Designing a minibinder against archaeal ribosomal protein uL13

The target is the large ribosomal subunit protein uL13, from Archaea.

Target sequence: MKMTTVIDATDTIMGRLASGIAKRLLMGEHIVVVNAERAVIVGRKEEILKSYKQTYDRGHRYMGPFYPRMPHLIFKRTVRGMLPRQTAKGKGALQHLLVHLGVPEQLKDAKLEVPEEFRADVIKQKVVRLEDISKFLGWVPVK

Starting binder: DERKRAIAFLEFILDLVIRFKRFAEEDPEEGKRRLEDFKDALEDDKHQFVHMYPGYEKYFDEIVEYANQ

Predicted complex (target, then binder):
């Protein structure tokens, strides 16, 4: 049976967690992320929202008009950008990652890894949750 | 329910395809440069979608087919 790690993204800094996930995927690990919408980005809210809105609306030549607005896809695309997609190893690595909103019923009893090294202090730091970015871009949660 | 979530995902994918097509019409040279990466990203999205909503794969395929037009 493949070793599958279930990671709780709640209050984790998305970019740092994604980098860690990318490394583990390249080592052959199979990873499922839950609560992806609860991941955070550290920084000033208005600046972060403006940046994502600009990329989403106009299509940035470098970042493109193809930026998703659903939280789990934003997260997966962040990891995708950290993999060496020009190699077979990098292309295959992303297929070992699944990203979910909340915790799917199939995983309700799974042991969750909480990546403390990537957690933000949401009380002391200015953060924006991925779900709030998505809603700002026009995402309407289903369920 | 699962059907509503699958439809919402598909509507999002269609939106991405429509926006890519518009981008490529406005800047054909850059559209050509990004085409392979865009298709690769759709395959990654398909992998995620089929895992979440087995039984709805044909609708994703229809959107990909439209993207190739």
């Amino acid at each position: 049976m493949k070793m599958t790690t279930v990671i709780d993204a709640t209050d984790t800094i998305m970019g740092r967690l994604a980098s860690g996930i990318a490394k583990r995927l390249l080592m052959g690990e199979h990873i499922v992320v839950v609560n992806a919408e609860r991941a955070v980005i550290v920084g000033r809210k208005e600046e972060i929202l403006k940046s994502y809105k600009q990329t989403y609306d106009r299509g940035h030549r470098y970042m493109g008009p193809f930026y998703p607005r659903m939280p789990h896809l934003i997260f997966k695309r962040t990891v995708r950008g950290m993999l060496p997609r020009q190699t077979a190893k990098g292309k295959g690595a992303l297929q070992h990652l699944l990203v979910h909103l909340g915790v799917p019923e199939q995983l309700k009893d799974a042991k969750l890894e909480v990546p403390e090294e990537f957690r933000a202090d949401v009380i002391k730091q200015k953060v924006v949750r991925l779900e709030d970015i998505s809603k700002f871009l026009g995402w309407v949660p289903v369920k | 329910d699962e059907r509503k979530r699958a439809i919402a995902f598909l509507e999002f994918i269609l939106d991405l395809v429509i926006r890519f097509k518009r981008f490529a019409e406005e800047d054909p040279e850059e559209g050509k440069r990004r085409l392979e990466d865009f298709k690769d990203a759709l395959e990654d999205d398909k992998h995620q979608f089929v895992h979440m909503y087995p039984g709805y794969e044909k609708y994703f395929d229809e959107i990909v087919e439209y993207a190739n037009q």

All structures and binding outcomes here are predictions from modeled complexes, not measurements.

Round 1. R34N, Q48E and M52H alter the binder's second helix. R34 hydrogen-bonds to the target's H60 and R61 backbone, Q48 to its K76 and V99, and M52 rests on its H72. The variant's predicted interaction is far weaker than that of the parent, the best design so far. No reliable pose emerges, so the responsible mutation is unclear.

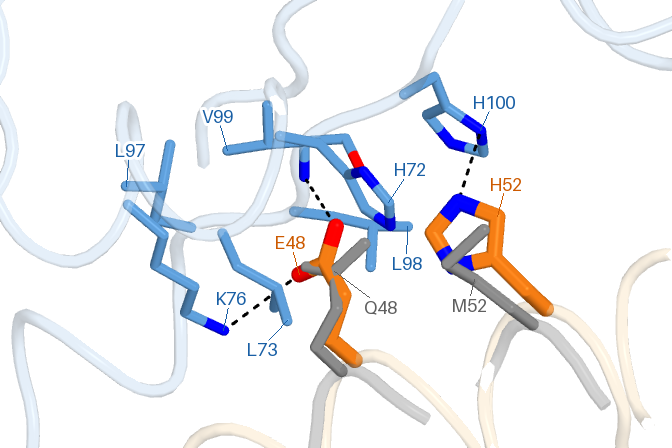
Q48E and M52H near target H72, K76 and V99, with old side chains gray, new ones orange and target residues blue. Each close-up shows one of several predicted models, with close polar atoms joined by dashes; the text goes by what most predictions agree on, which may be fewer bonds.

Round 2. F9Y changes a first-helix ring lying against target M70 and L73, while D37P removes a salt bridge to target R80. The pair has a roughly neutral influence on predicted binding and is not kept. Y9 also reaches target H72, but P37 only grazes R80, so gains and losses may cancel.

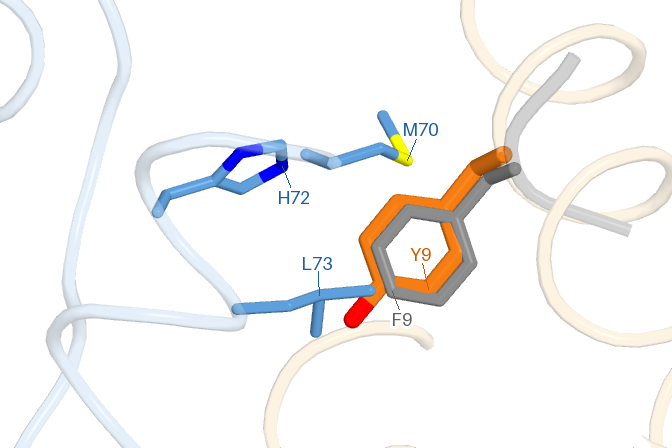
F9Y beside target M70, H72 and L73.

Round 3. D15S and L16I change neighbors in the first helix, where D15 hydrogen-bonds to target Y56 and L16 sits against target F66 and Y67. The prediction is reduced binding, with no dependable pose. Serine may be too short to reach Y56, or isoleucine's branching may fit the aromatic patch poorly.

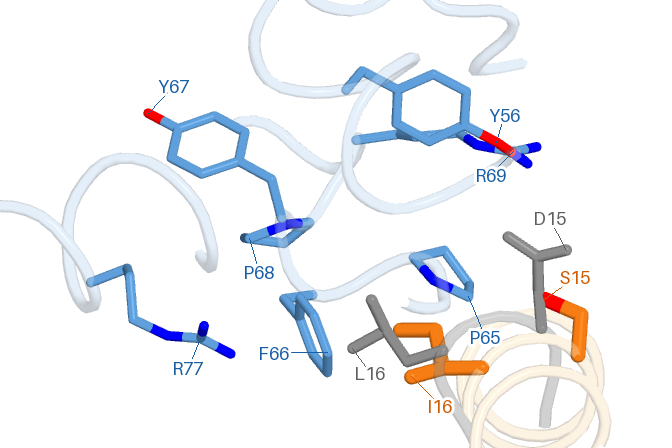
D15S and L16I near target Y56, F66 and Y67.

Round 4. D44N, D45E and M52N come together. D44 forms salt bridges with target R80 and R85, D45 pairs with target R77, and M52 touches target H72. This binder is predicted to bind far worse than the parent. Its placement is uncertain, but losing an acid beside two arginines is a plausible cost.

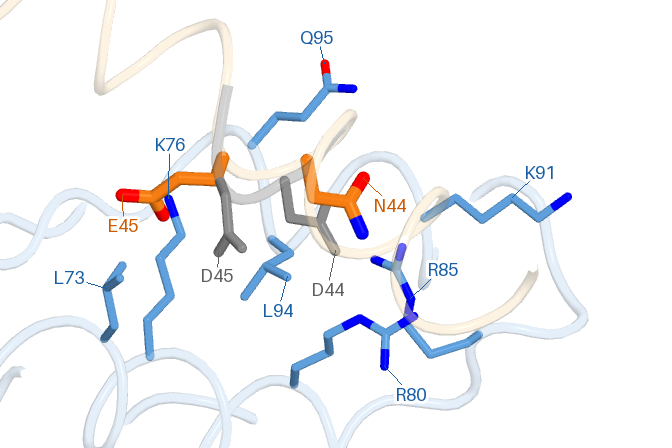
D44N and D45E laid onto the parent's pose, near target K76, R80 and R85.

Round 5. F12Y adds a hydroxyl to a ring nestled among target P68, R69, M70 and L73, and D44T removes the acid facing target R80 and R85. The modeled interaction is far weaker than the parent's. With no settled pose, either a crowded hydroxyl or the missing charge could be responsible.

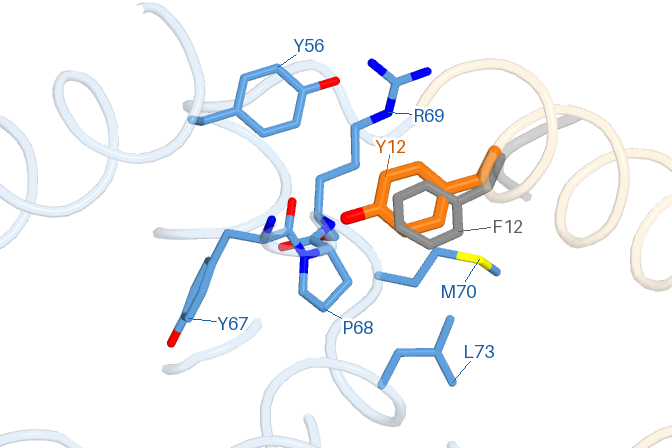
F12Y laid onto the parent's pose, among target P68, R69, M70 and L73.

Round 6. F9Y and F12Y modify both rings contacting target M70 and L73, while Q48K replaces the hydrogen-bond partner of target K76. The combination strongly disfavors predicted binding and yields no trustworthy pose. Since F9Y was tolerated in round 2, suspicion falls on Y12 and on placing a lysine beside K76.

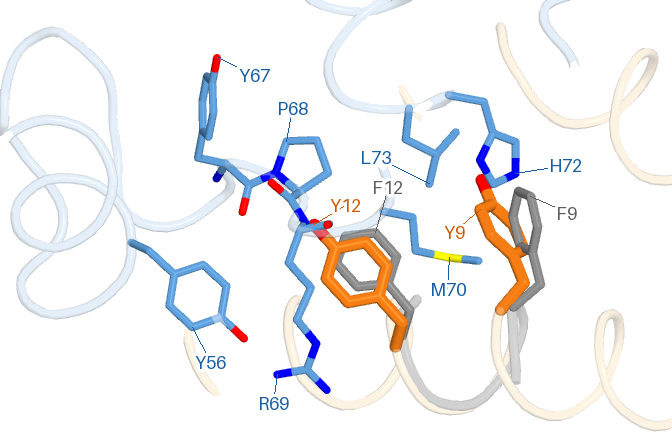
F9Y and F12Y laid onto the parent's pose, near target R69, M70 and L73.

Round 7. F23E replaces a ring touching target P65, and D44Y replaces the acid paired with target R80 and R85. The computed result is a large drop in binding. The model cannot place this binder confidently, though the mutations plausibly sacrifice both a nonpolar contact and charge pairing.

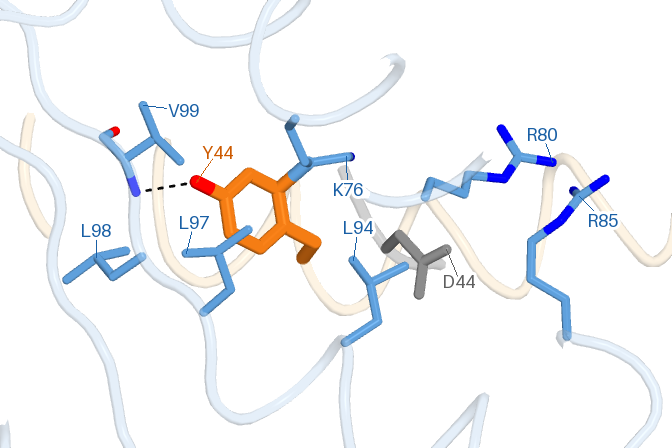
D44Y near target R80, R85 and L94.

Round 8. D45Q neutralizes the partner of target R77, and H47Y enlarges a residue that hydrogen-bonds to the backbone of target Q95. The binder is expected to bind far worse than the parent. No clear pose is available, so the salt bridge and the histidine's hydrogen bond are both possible losses.

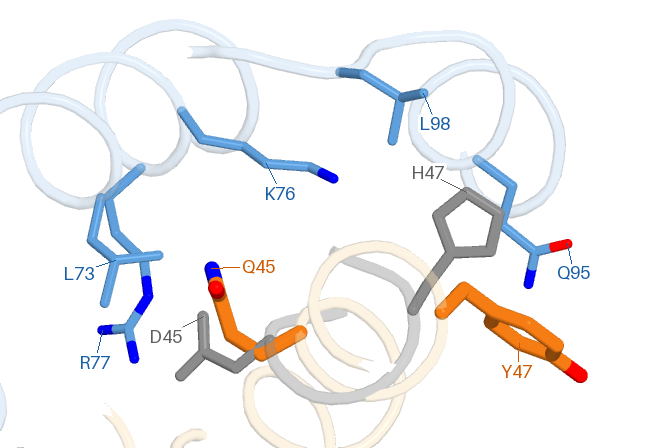
D45Q and H47Y laid onto the parent's pose, near target R77 and Q95.

Round 9. F12E and Q48E put an acid on each interface helix. F12 lies against target P68, R69, M70 and L73, and Q48 hydrogen-bonds to target K76 and V99. The predicted interaction is stronger than the parent's, and this design becomes the new parent. E12 forms a salt bridge with R69 and a hydrogen bond to its backbone, while E48 pairs with K76 and keeps the V99 backbone bond. Matching these positive charges probably helps, though neither mutation is isolated. Q48E also appeared in round 1, which suggests its companions caused that loss.

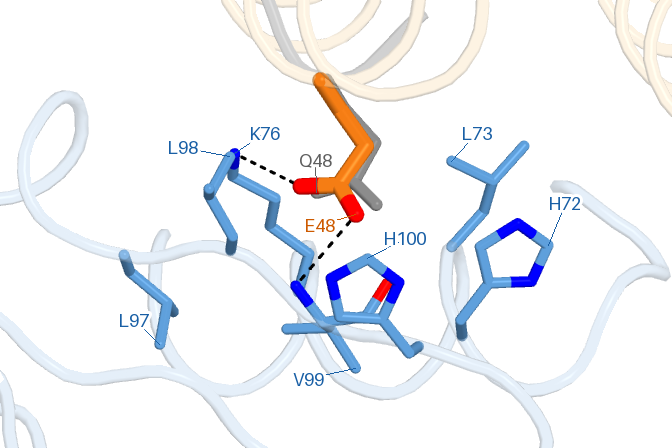
Q48E near target K76, L98 and V99.

Round 10. F9Y, R34E and M52A are made on the new parent. Here F9 touches target H72 and L73, R34 bonds to the target's R61 backbone and leans on its F66, and M52 meets its H72. The set disfavors predicted binding. Y9 keeps its contacts, but E34 merely brushes target P65 and A52 loses steady contact. An acid apparently does not help everywhere, as it cannot replace arginine's hydrogen-bond donors.

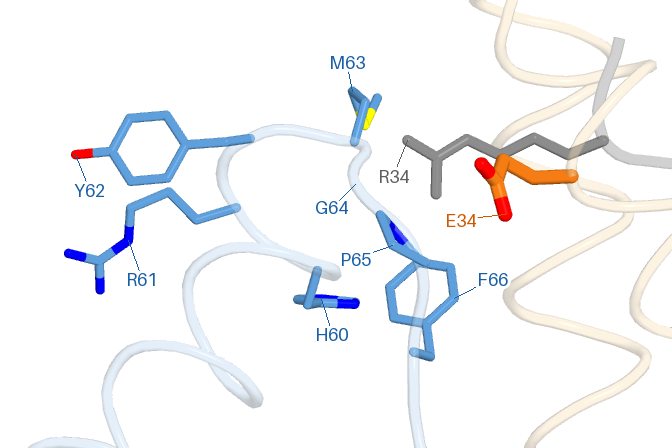
R34E beside the target loop from H60 to F66.

Round 11. A41K and D44W enlarge two second-helix residues. A41 just reaches target R77 and R80, while D44 pairs with target R80 and R85. Predicted binding falls sharply. K41 brings a positive charge close to R77 and R80, and W44 rests on target R80 and L94 without the salt bridges. Repulsion and lost charge pairing likely add up.

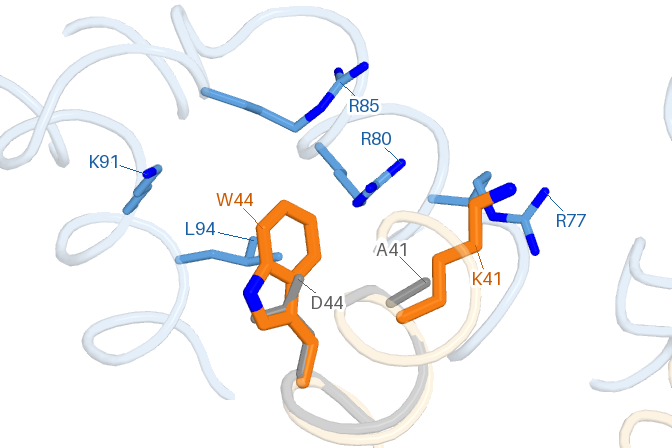
A41K and D44W near target R77, R80, R85 and L94.

Round 12. A8I and F20Y add bulk to the first helix, where A8 grazes target M70 and V142 and F20 contacts target F66. The binder is predicted to bind worse than the parent. I8 settles against V142 and Y20 bonds to the F66 backbone, but binder D15 loses its salt bridge to target R69, and binder L16 and R19 lose target Y67. The new contacts may come at the expense of better ones.

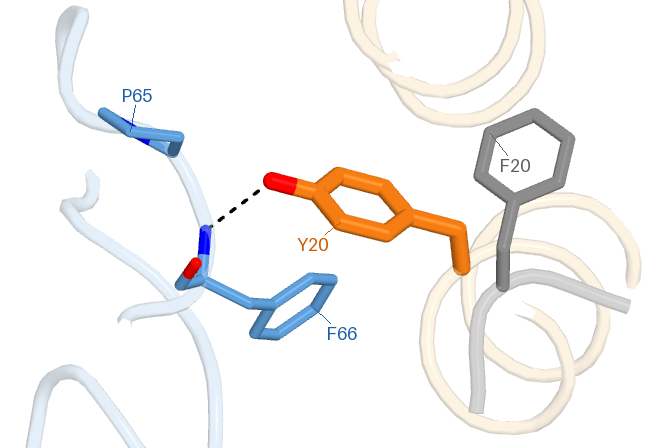
F20Y beside target P65 and F66.

Round 13. D37E lengthens an acid paired with target R80, and A41I enlarges the alanine skimming target R77 and R80. The modeled interaction is stronger than the parent's, and both mutations carry forward. E37 gives up the salt bridge, while I41 packs against target F66, R77 and R80. Uncharged bulk probably fills this space without the repulsion lysine would bring, although A41I is not tested alone.

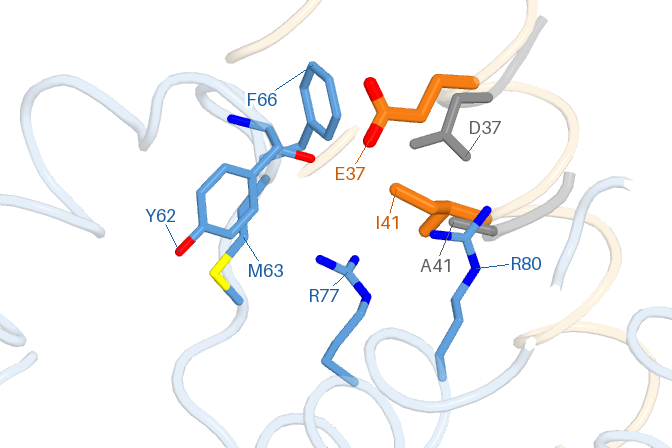
D37E and A41I near target Y62, F66, R77 and R80.

Round 14. K4D changes a residue at the fringe of target V142, and R19Y replaces an arginine bonded to the backbone of target Y56, P65 and Y67. The pair strongly disfavors predicted binding. D4 remains peripheral, while Y19 lies on target G64, P65 and F66 without those hydrogen bonds. Binder D15 also loses its bond to Y56, suggesting that the arginine anchors this region.

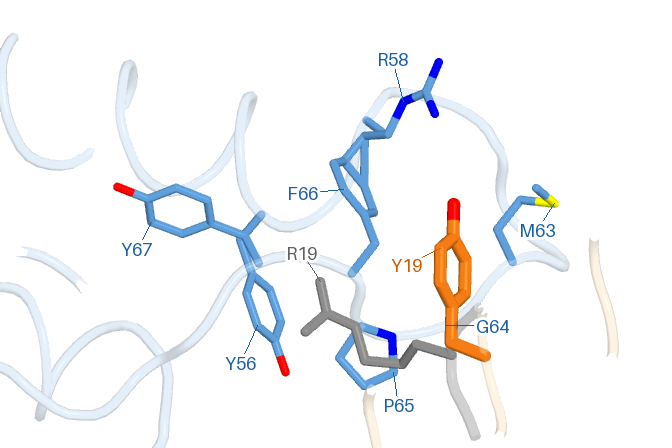
R19Y near target Y56 and the loop from G64 to Y67.

Round 15. A8Y enlarges the residue grazing target M70 and V142, and M52L changes one touching target H72 and H100. The prediction is reduced binding. Y8 meets V142 and L52 keeps only H100, while binder L16 and R34 lose contacts with target Y67 and R61. Salt bridges to target R80 also return, so the contacts only partly explain the result.

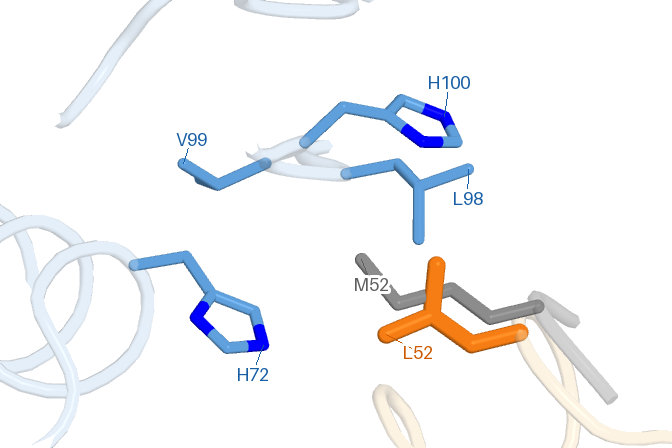
M52L near target H72 and H100.

Round 16. K32E and A67L change second- and third-helix residues with no steady target contact, while M52E replaces the methionine against target H72 and H100. The binder is predicted to bind better than the parent, and all three are kept. E32 and L67 stay off the interface, and E52 only brushes H100, so the contacts do not explain the gain. Extra negative charge may suit this basic surface.

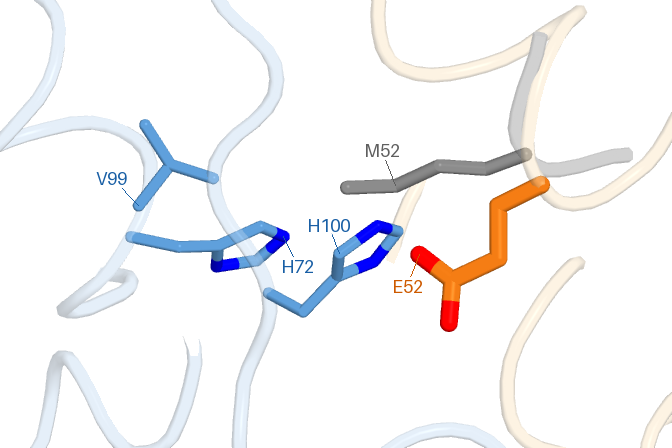
M52E near target H72, V99 and H100.

The best design comes from round 16 and carries F12E, K32E, D37E, A41I, Q48E, M52E and A67L. It is predicted to bind far better than the starting binder, with a confidently modeled interface.

Final binder: DERKRAIAFLEEILDLVIRFKRFAEEDPEEGERRLEEFKDILEDDKHEFVHEYPGYEKYFDEIVEYLNQ

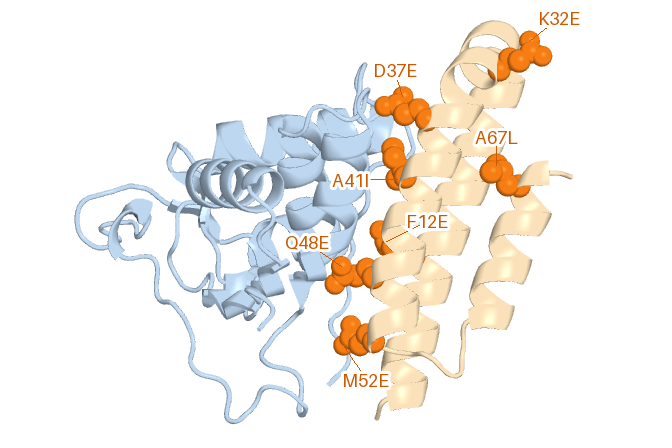
The final complex, with the target pale blue, the binder pale orange and side chains that differ from the start as orange spheres.

The predictions favor acids placed against the target's basic residues: binder E12 and D15 at R69, D44 at R80, D45 at R77 and E48 at K76. They also favor keeping binder R19, R34 and H47, which hydrogen-bond to the target's backbone at Y56 and Y67, at H60 and at Q95, respectively. Nonpolar side chains complete the interface, with binder F9 on target H72 and L73, L16 and F20 on target F66, and I41 along target R77 and R80.

The predictions argue against replacing binder D44, since every such variant fares far worse. They also discourage lysine at binder positions 41 and 48, tyrosine at 12 and 19, and extra bulk at 8. Every round combines mutations, so these preferences for single positions remain inferences.